The target was an acylphosphatase from the PVC group of bacteria: MKGHSKQHIRCIFHGRVQGVGFRYTTLHVAGRYDVAGHVRNMPDGTVELVAEGAPGEIEKFIAEVEKRMERYISHKTVERSNQIAGLEGFDIAF

The starting binder was a 118-residue nanobody: QVQLQESGGGLVQAGGSLRLSCAGSGRTDGIVNMAWFRQAPGKEREFVSSIIVEDDFTVYRDSVKGRFTIARDNAANAVYLQMNSLKPEDTAVYYCAAEVFGQSTDYWGQGTQVTVSS

This is the structural model for those sequences.
Amino acid sequence: MKGHSKQHIRCIFHGRVQGVGFRYTTLHVAGRYDVAGHVRNMPDGTVELVAEGAPGEIEKFIAEVEKRMERYISHKTVERSNQIAGLEGFDIAF
Amino acid sequence: QVQLQESGGGLVQAGGSLRLSCAGSGRTDGIVNMAWFRQAPGKEREFVSSIIVEDDFTVYRDSVKGRFTIARDNAANAVYLQMNSLKPEDTAVYYCAAEVFGQSTDYWGQGTQVTVSS
């Protein structure tokens, strides 16, 4: 297994997070870090962010997304795992 | 309500060019982002490019960088995708999408077919 330090994270962002450019901002930020995954609008009005990569890269990535979108985010929930799905690239999902 | 209509698709040889257009109508003043997605048969819809209305900030899928250019015409409520150096793997139905301030659901066009032959 390559990258035994890799982590899989699932973040759910709550707030006025849909209809504010969240997904496209996330995609832009993802291009600056070595992360793979997706960002998606959920039917319940939340935004799901899934990322795989080194824990430090993931932390920096999520922190920058939160900083840019802070005025829209009320809170997030986070699930971390060492069970790697092997995601490649970063994209907007539906 | 926002209505989107794509045009400009067609059949083109590899190495060729096409320019896709997406015209918005209806209540377009709330659009915050316009984007192009594409879907090949049997594949999931994938992001191609987007432009944020406020500052014309553009984002591209890595595989199209340097070949595709997105641009917006504010006066016409339209977005364009200039596609150069086309490859067979660019073959797909291309969809225009709009994100509207405060709304959870994207608006979608009907799609326009792009077919790149070798």
């Amino acid at each position: 297994m390559k990258g035994h330090s890799k982590q899989h994270i699932r973040c759910i962002f709550h707030g006025r997070v849909q209809g504010v450019g969240f997904r496209y901002t996330t995609l832009h930020v993802a291009g600056r870090y070595d992360v793979a995954g997706h960002v998606r609008n959920m039917p319940d009005g939340t935004v799901e962010l899934v990322a795989e990569g080194a824990p430090g890269e993931i932390e920096k990535f999520i922190a920058e997304v939160e900083k840019r979108m802070e005025r829209y985010i009320s809170h997030k929930t986070v699930e971390r795992s060492n069970q790697i799905a092997g995601l490649e690239g970063f994209d907007i999902a539906f | 309500q926002v209505q989107l209509q794509e045009s400009g698709g067609g059949l083109v040889q590899a190495g060729g060019s096409l320019r896709l257009s997406c015209a918005g109508s209806g209540r377009t003043d709330g659009i915050v982002n316009m984007a192009w997605f594409r879907q090949a048969p049997g594949k999931e819809r994938e992001f191609v490019s987007s432009i944020i209305v406020e500052d014309d900030f553009t984002v591209y899928r890595d595989s199209v960088k340097g070949r595709f250019t997105i641009a917006r015409d504010n006066a016409a409520n339209a977005v364009y995708l200039q596609m150069n150096s086309l490859k067979p793997e660019d073959t797909a139905v291309y969809y225009c999408a709009a994100e509207v301030f405060g709304q959870s659901t994207d608006y979608w066009g009907q799609g326009t077919q792009v077919t790149v032959s070798s």

The site centred on a target helix carrying Arg23, Tyr24, Leu27 and His28. Target Tyr24 was surrounded by binder Asn33, Ala35, Phe37, Phe47, Ser50 and Glu99. On one side, the binder's CDR3 loop hydrogen-bonded to the target loop around Gly19 and formed two salt bridges with target Arg23. On the other, the nanobody framework met target Asp91, Ile92 and Phe94. Numbering is sequential along each chain and follows no antibody scheme.

All structures and outcomes here were computed, and none was checked by experiment. Each mutant was built on and compared with the baseline, meaning the best design up to that point.

## Mutant 1: positions 35 and 101

The first mutant had phenylalanine in place of Ala35 and glycine in place of Phe101. Ala35, in CDR1, had rested against target Tyr24, while Phe101, in CDR3, had only grazed target Gly19. Predicted affinity decreased sharply, and the pair was dropped. No reliable bound structure emerged. A large ring at position 35 may have crowded the tyrosine, but the two effects could not be separated.

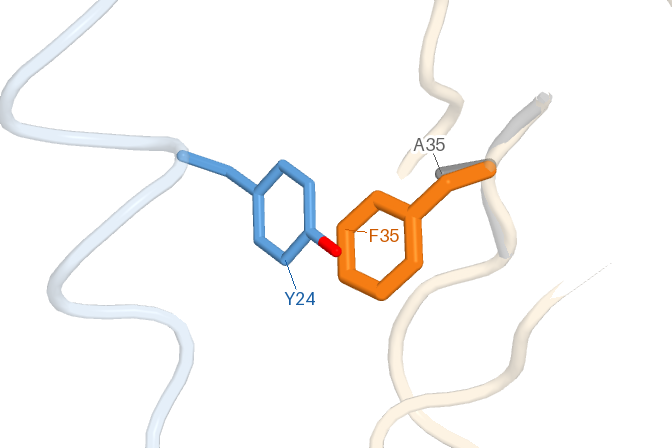
Phenylalanine (orange) in place of Ala35 (gray) beside target Tyr24 (blue), with the mutant laid onto the baseline's pose. These views use one predicted model apiece and draw its polar contacts as dashes; some don't hold up in repeat predictions, and the text doesn't count them.

## Mutant 2: positions 103 and 104

CDR3 received glutamate in place of Gln103 and glycine in place of Ser104. Gln103 had shared a backbone hydrogen bond with target Gly19, and Ser104 had hydrogen-bonded to target Gln18 and Asn41. The pair was predicted to be advantageous and entered the baseline. The backbone bonds to Gly19 and Asn41 survived, while contact with Gln18 disappeared. Glycine may have let the loop bend more comfortably, although either replacement could have been responsible.

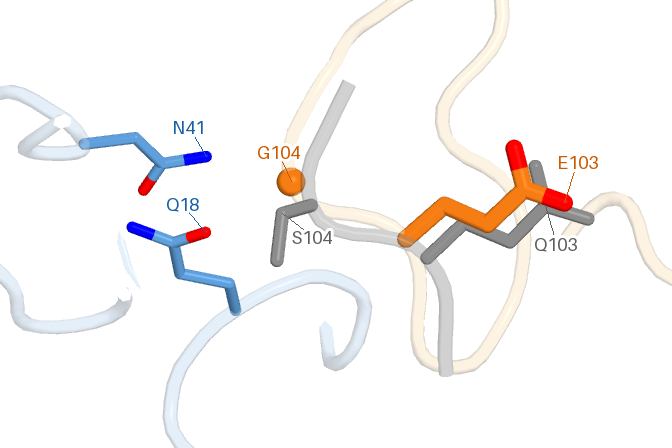
Glutamate in place of Gln103 and glycine in place of Ser104, with target Gln18 and Asn41.

## Mutant 3: threonine at 106

Threonine went in place of Asp106, a CDR3 residue salt-bridged to target Arg23. Predicted affinity decreased, so aspartate stayed. Threonine only brushed target Arg23 and Phe94, and binder Glu99 and Glu103 lost hydrogen bonds to the target backbone at Gly19 to Gly21. The salt bridge may therefore have helped hold the rest of CDR3 in position.

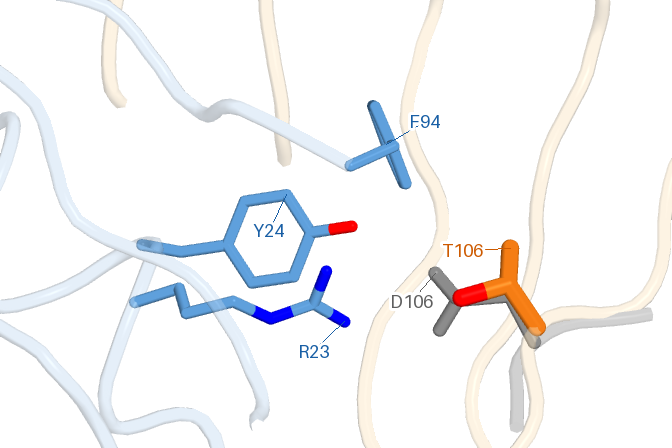
Threonine in place of Asp106, with target Arg23, Tyr24 and Phe94.

## Mutant 4: serine at 59

In CDR2, serine stood in place of Val59, which had leaned on target Leu27 and His28. The replacement was predicted to be tolerated, and the baseline was unchanged. The smaller, polar side chain hardly reached either residue, suggesting that the valine's packing contributed little.

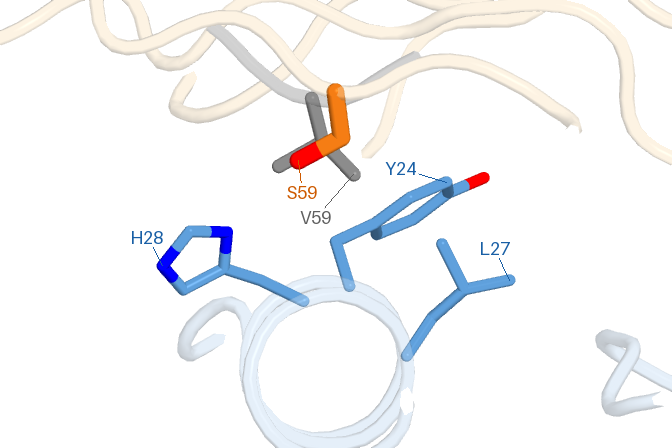
Serine in place of Val59, with target Tyr24, Leu27 and His28.

## Mutant 5: leucine at 35

This mutant carried leucine in place of Ala35, whose methyl group had touched target Tyr24. It was predicted to be severely damaging and was discarded. Leucine still met the tyrosine, and binder Asp106 gained a hydrogen bond to it. However, binder Asn33 lost contact with that ring, binder Phe37 left target Ile92, and binder Phe47 lost its backbone bond to target Asp91. Extra bulk seems to have pushed the surfaces out of register, which would also fit the earlier phenylalanine mutant.

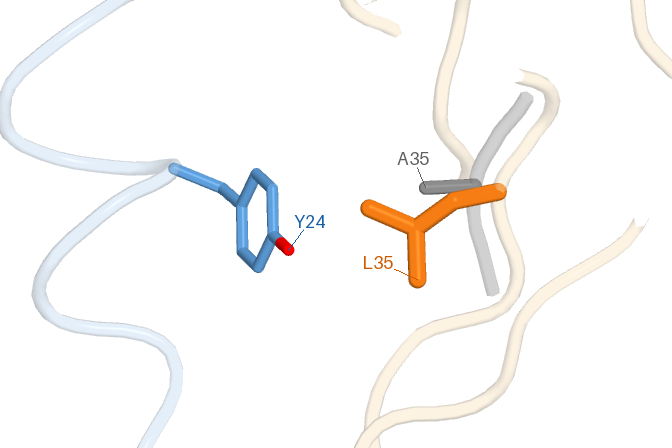
Leucine in place of Ala35, beside target Tyr24.

## Mutant 6: leucine at 57

Leucine was put in place of Phe57, a CDR2 residue lying against target His28. Predicted affinity increased, and Leu57 was carried forward. The leucine had no consistent target contact in this model, so the contacts did not explain the gain.

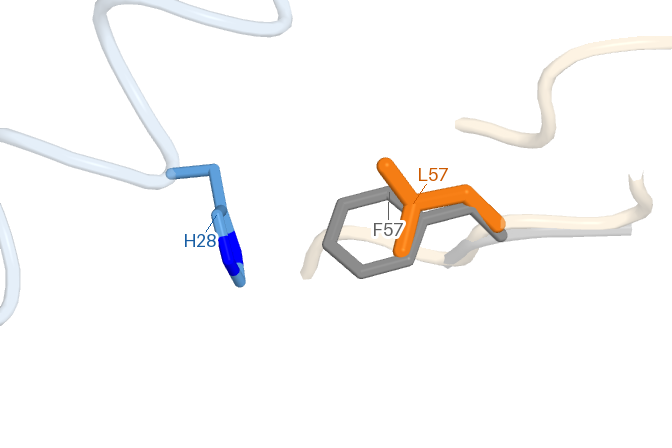
Leucine in place of Phe57, with target His28.

## Mutant 7: asparagine at 106

Next came asparagine in place of Asp106, the salt-bridge partner of target Arg23. This was predicted to be damaging and was not kept. Asparagine still hydrogen-bonded to the arginine. Because it has nearly the shape of aspartate but is neutral, the comparison pointed to the negative charge as the useful feature.

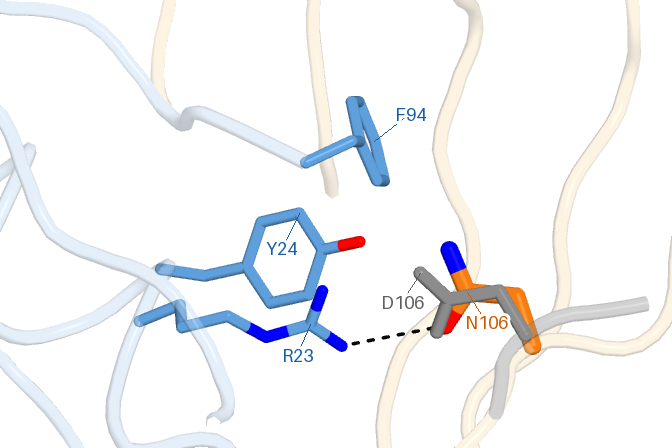
Asparagine in place of Asp106, with target Arg23, Tyr24 and Phe94.

## Mutant 8: glutamate at 101

Glutamate was tried in place of Phe101, which had skimmed target Arg16, Gly19 and Val20. Predicted affinity held steady, and phenylalanine remained. Glutamate made only faint contact with Gly19 and formed no salt bridge with Arg16. An opposite charge in the neighbourhood was apparently not enough to produce a pairing.

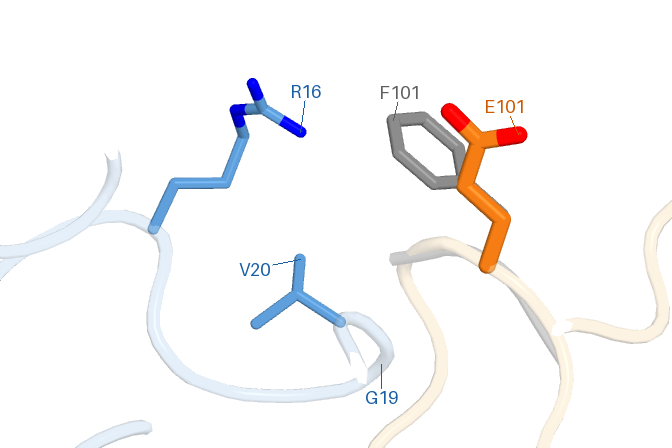
Glutamate in place of Phe101, with target Arg16, Gly19 and Val20.

## Mutant 9: isoleucine at 106

With isoleucine in place of Asp106, a branched hydrocarbon occupied the position that had paired with target Arg23. Predicted affinity decreased steeply, and the mutant was set aside. The binder could not be placed on the target with confidence. Isoleucine offers an arginine neither a charge nor a side-chain hydrogen bond, which may be why it fared worse than threonine or asparagine.

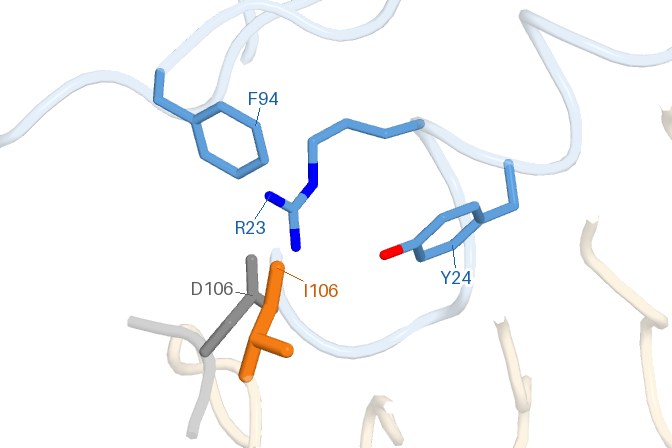
Isoleucine in place of Asp106, with target Arg23, Tyr24 and Phe94.

## Mutant 10: phenylalanine at 104

Phenylalanine went in place of Gly104, whose backbone had hydrogen-bonded to target Asn41. The replacement was predicted to be damaging, so glycine stayed. The ring settled against target Gln18 and Gly45, but the bond to Asn41 was gone. Both serine and glycine had made that bond, suggesting that a small residue let the backbone approach and that the new packing could not compensate.

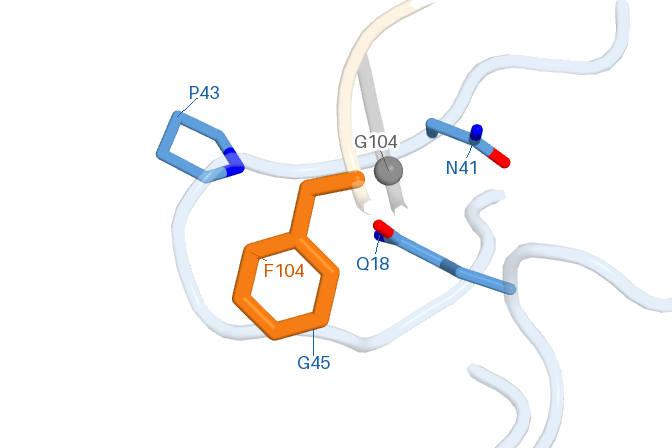
Phenylalanine in place of Gly104, with target Gln18, Asn41, Pro43 and Gly45.

## Mutant 11: threonine at 101

Here threonine stood in place of Phe101 and its glancing contacts with target Arg16, Gly19 and Val20. The change was predicted to be tolerated but was not adopted. Threonine touched only Gly19, and lightly, so the aromatic ring had probably added little.

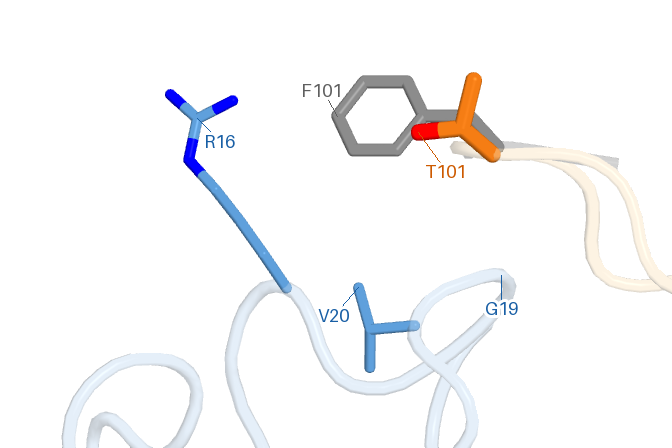
Threonine in place of Phe101, with target Arg16, Gly19 and Val20.

## Mutant 12: serine at 103

Serine was put in place of Glu103, which in the current baseline's model only grazed target Gln18 and Gly19. Predicted affinity was essentially unchanged, and glutamate was retained. Serine made a backbone hydrogen bond with Gly19, as glutamine and glutamate had in earlier models. Since that bond uses main-chain atoms, the choice among these side chains seemed to matter little.

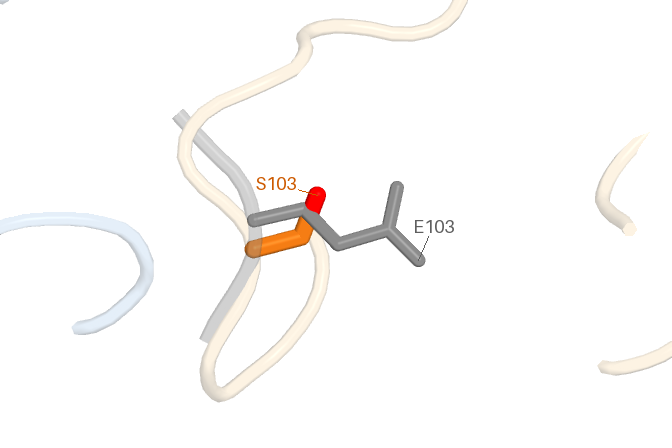
Serine in place of Glu103, with no target residue near enough to be drawn.

## Mutant 13: positions 33 and 101

This mutant combined glutamine in place of Asn33 with arginine in place of Phe101. Asn33, in CDR1, had flanked target Tyr24, and Phe101 had brushed target Arg16, Gly19 and Val20. A large decrease in predicted affinity ruled the pair out. Glutamine still met Tyr24 and arginine skimmed Gly19, leaving no clear explanation in the contacts. A longer side chain beside the tyrosine or a positive charge near target Arg16 could each have contributed.

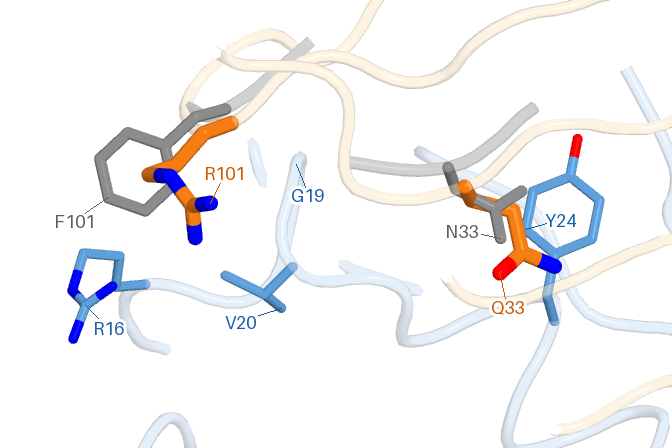
Glutamine in place of Asn33 and arginine in place of Phe101, with target Arg16, Gly19, Val20 and Tyr24.

## Mutant 14: phenylalanine at 52

CDR2 received phenylalanine in place of Ile52, which had made no lasting contact with the target. The replacement was predicted to be advantageous and joined the baseline. The new ring lay against target Tyr24 and Thr25. Its greater reach probably covered helix surface that isoleucine had left open.

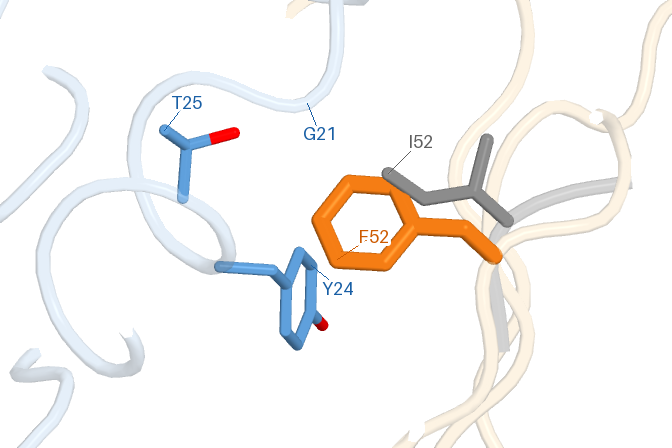
Phenylalanine in place of Ile52, with target Gly21, Tyr24 and Thr25.

## Mutant 15: positions 33 and 99

Phenylalanine in place of Asn33 was paired with serine in place of Glu99. Both old residues had touched target Tyr24. Glu99 had also contacted target Gly19, hydrogen-bonded to the backbone of target Val20 and Gly21, and salt-bridged to target Arg23. The pair was predicted to be highly damaging and was rejected.

Both new side chains met Tyr24, but the glutamate's polar bonds vanished, and binder Phe37 and Phe47 came away from the tyrosine. Loss of that network, crowding at position 33, or both could account for the result.

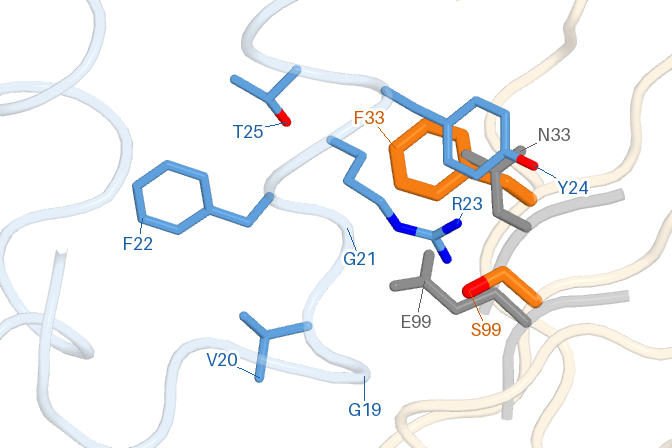
Phenylalanine in place of Asn33 and serine in place of Glu99, with target residues Gly19 through Thr25.

## Mutant 16: proline at 105

Proline went in place of Thr105, a CDR3 residue with no stable target contact. Predicted affinity decreased greatly, and threonine stayed. Proline gained a contact with target Arg71, outside the original site. Its ring restricts the backbone and removes an amide hydrogen, so it may have reshaped the loop between binder Gly104 and Asp106 or shifted the whole pose.

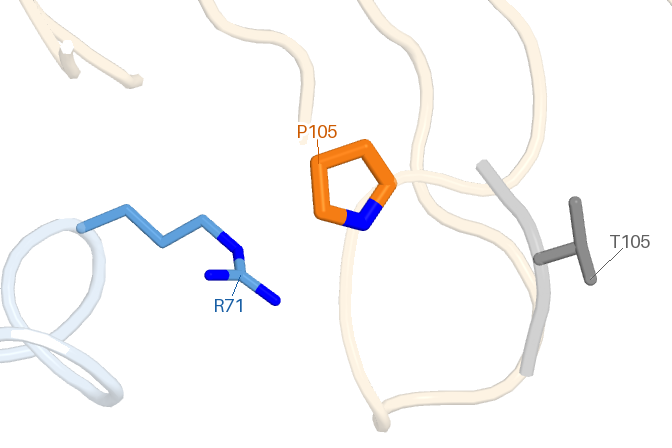
Proline in place of Thr105, with target Arg71 and the baseline binder laid onto the mutant's pose.

## Mutant 17: leucine at 101

Leucine was tried in place of Phe101, now in light contact with target Gly19 and Val20. The prediction was neutral, leaving the baseline as it was. Leucine just reached Gly19, consistent with a side chain lying mostly outside the interface.

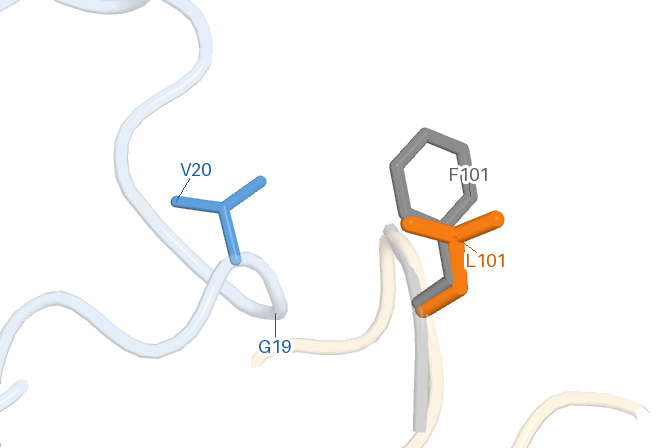
Leucine in place of Phe101, with target Gly19 and Val20.

## Mutant 18: glycine at 50

This mutant had glycine in place of Ser50, a CDR2 neighbour of target Tyr24. It was predicted to be tolerated, and serine was kept. Glycine made no steady contact, so the serine appeared to be a minor part of the tyrosine's pocket.

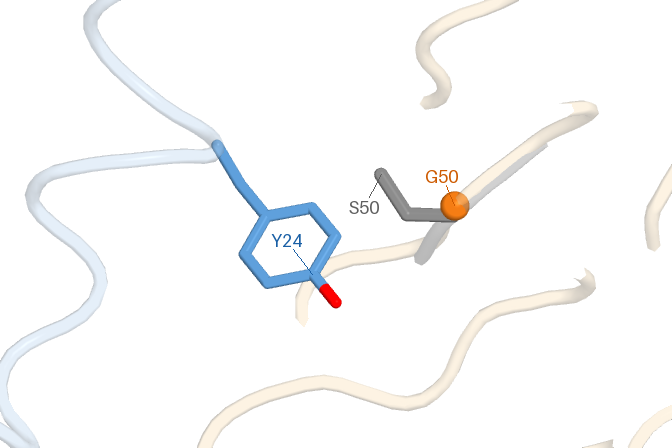
Glycine in place of Ser50, with target Tyr24.

## Mutant 19: isoleucine at 101

Isoleucine stood in place of Phe101, which had grazed target Gly19 and Val20. Predicted affinity stayed level, and the baseline did not change. Like glutamate, threonine and leucine, isoleucine only brushed Gly19, probably too lightly for its chemistry to matter.

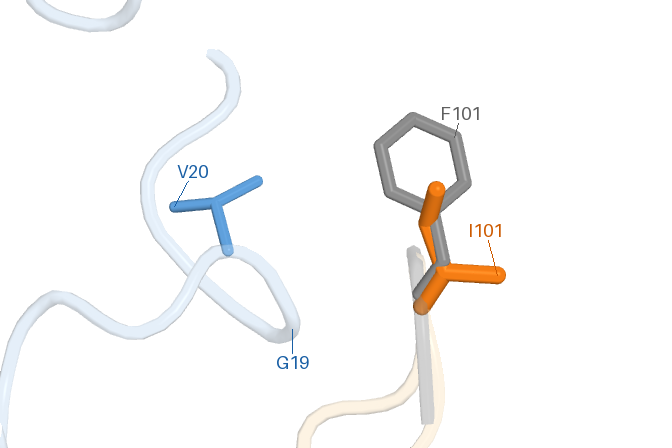
Isoleucine in place of Phe101, with target Gly19 and Val20.

## The resulting design

The best design was mutant 14, with phenylalanine in place of Ile52, leucine in place of Phe57, glutamate in place of Gln103 and glycine in place of Ser104. Its predicted affinity was far above that of the starting nanobody. The interface was modelled with confidence, and in it binder Leu57 rested against target His28.

Its sequence was: QVQLQESGGGLVQAGGSLRLSCAGSGRTDGIVNMAWFRQAPGKEREFVSSIFVEDDLTVYRDSVKGRFTIARDNAANAVYLQMNSLKPEDTAVYYCAAEVFGEGTDYWGQGTQVTVSS

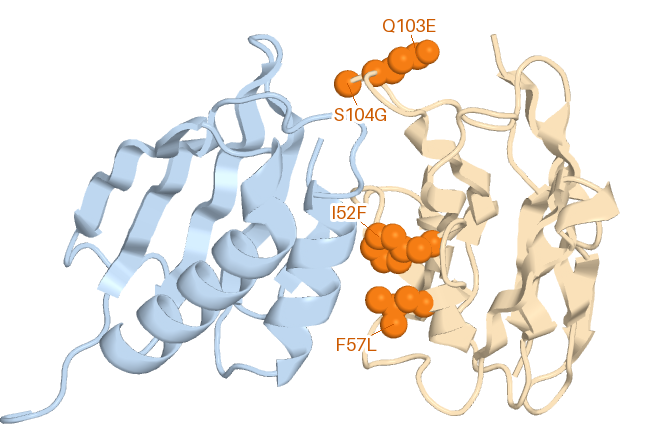
The whole final complex, with the target in pale blue, the binder in pale orange and the side chains that differ from the start as orange spheres.

## What this target wants

The predictions favored a close-fitting pocket for target Tyr24, with a small alanine at binder position 35 and an aromatic ring at 52. Binder Asn33 was best left alone, although its larger replacements were tested only in pairs. Framework Phe37, Phe47, Arg61 and Trp108 held the target's C-terminal stretch and were never varied.

Opposite target Arg23, the predictions favored negative charge. The evidence was clearest for binder Asp106, where every neutral replacement lowered predicted affinity, and suggestive for Glu99, which was never changed alone. Binder positions 102 to 104 engaged the target through their backbone, and a small residue suited 104. Leucine was preferred to phenylalanine at 57 for unclear reasons, while 50, 59, 101 and 103 accepted the single replacements tried.

The changes to avoid, according to these models, were bulk at binder positions 35 and 104, loss of the charge at 106, and proline at 105.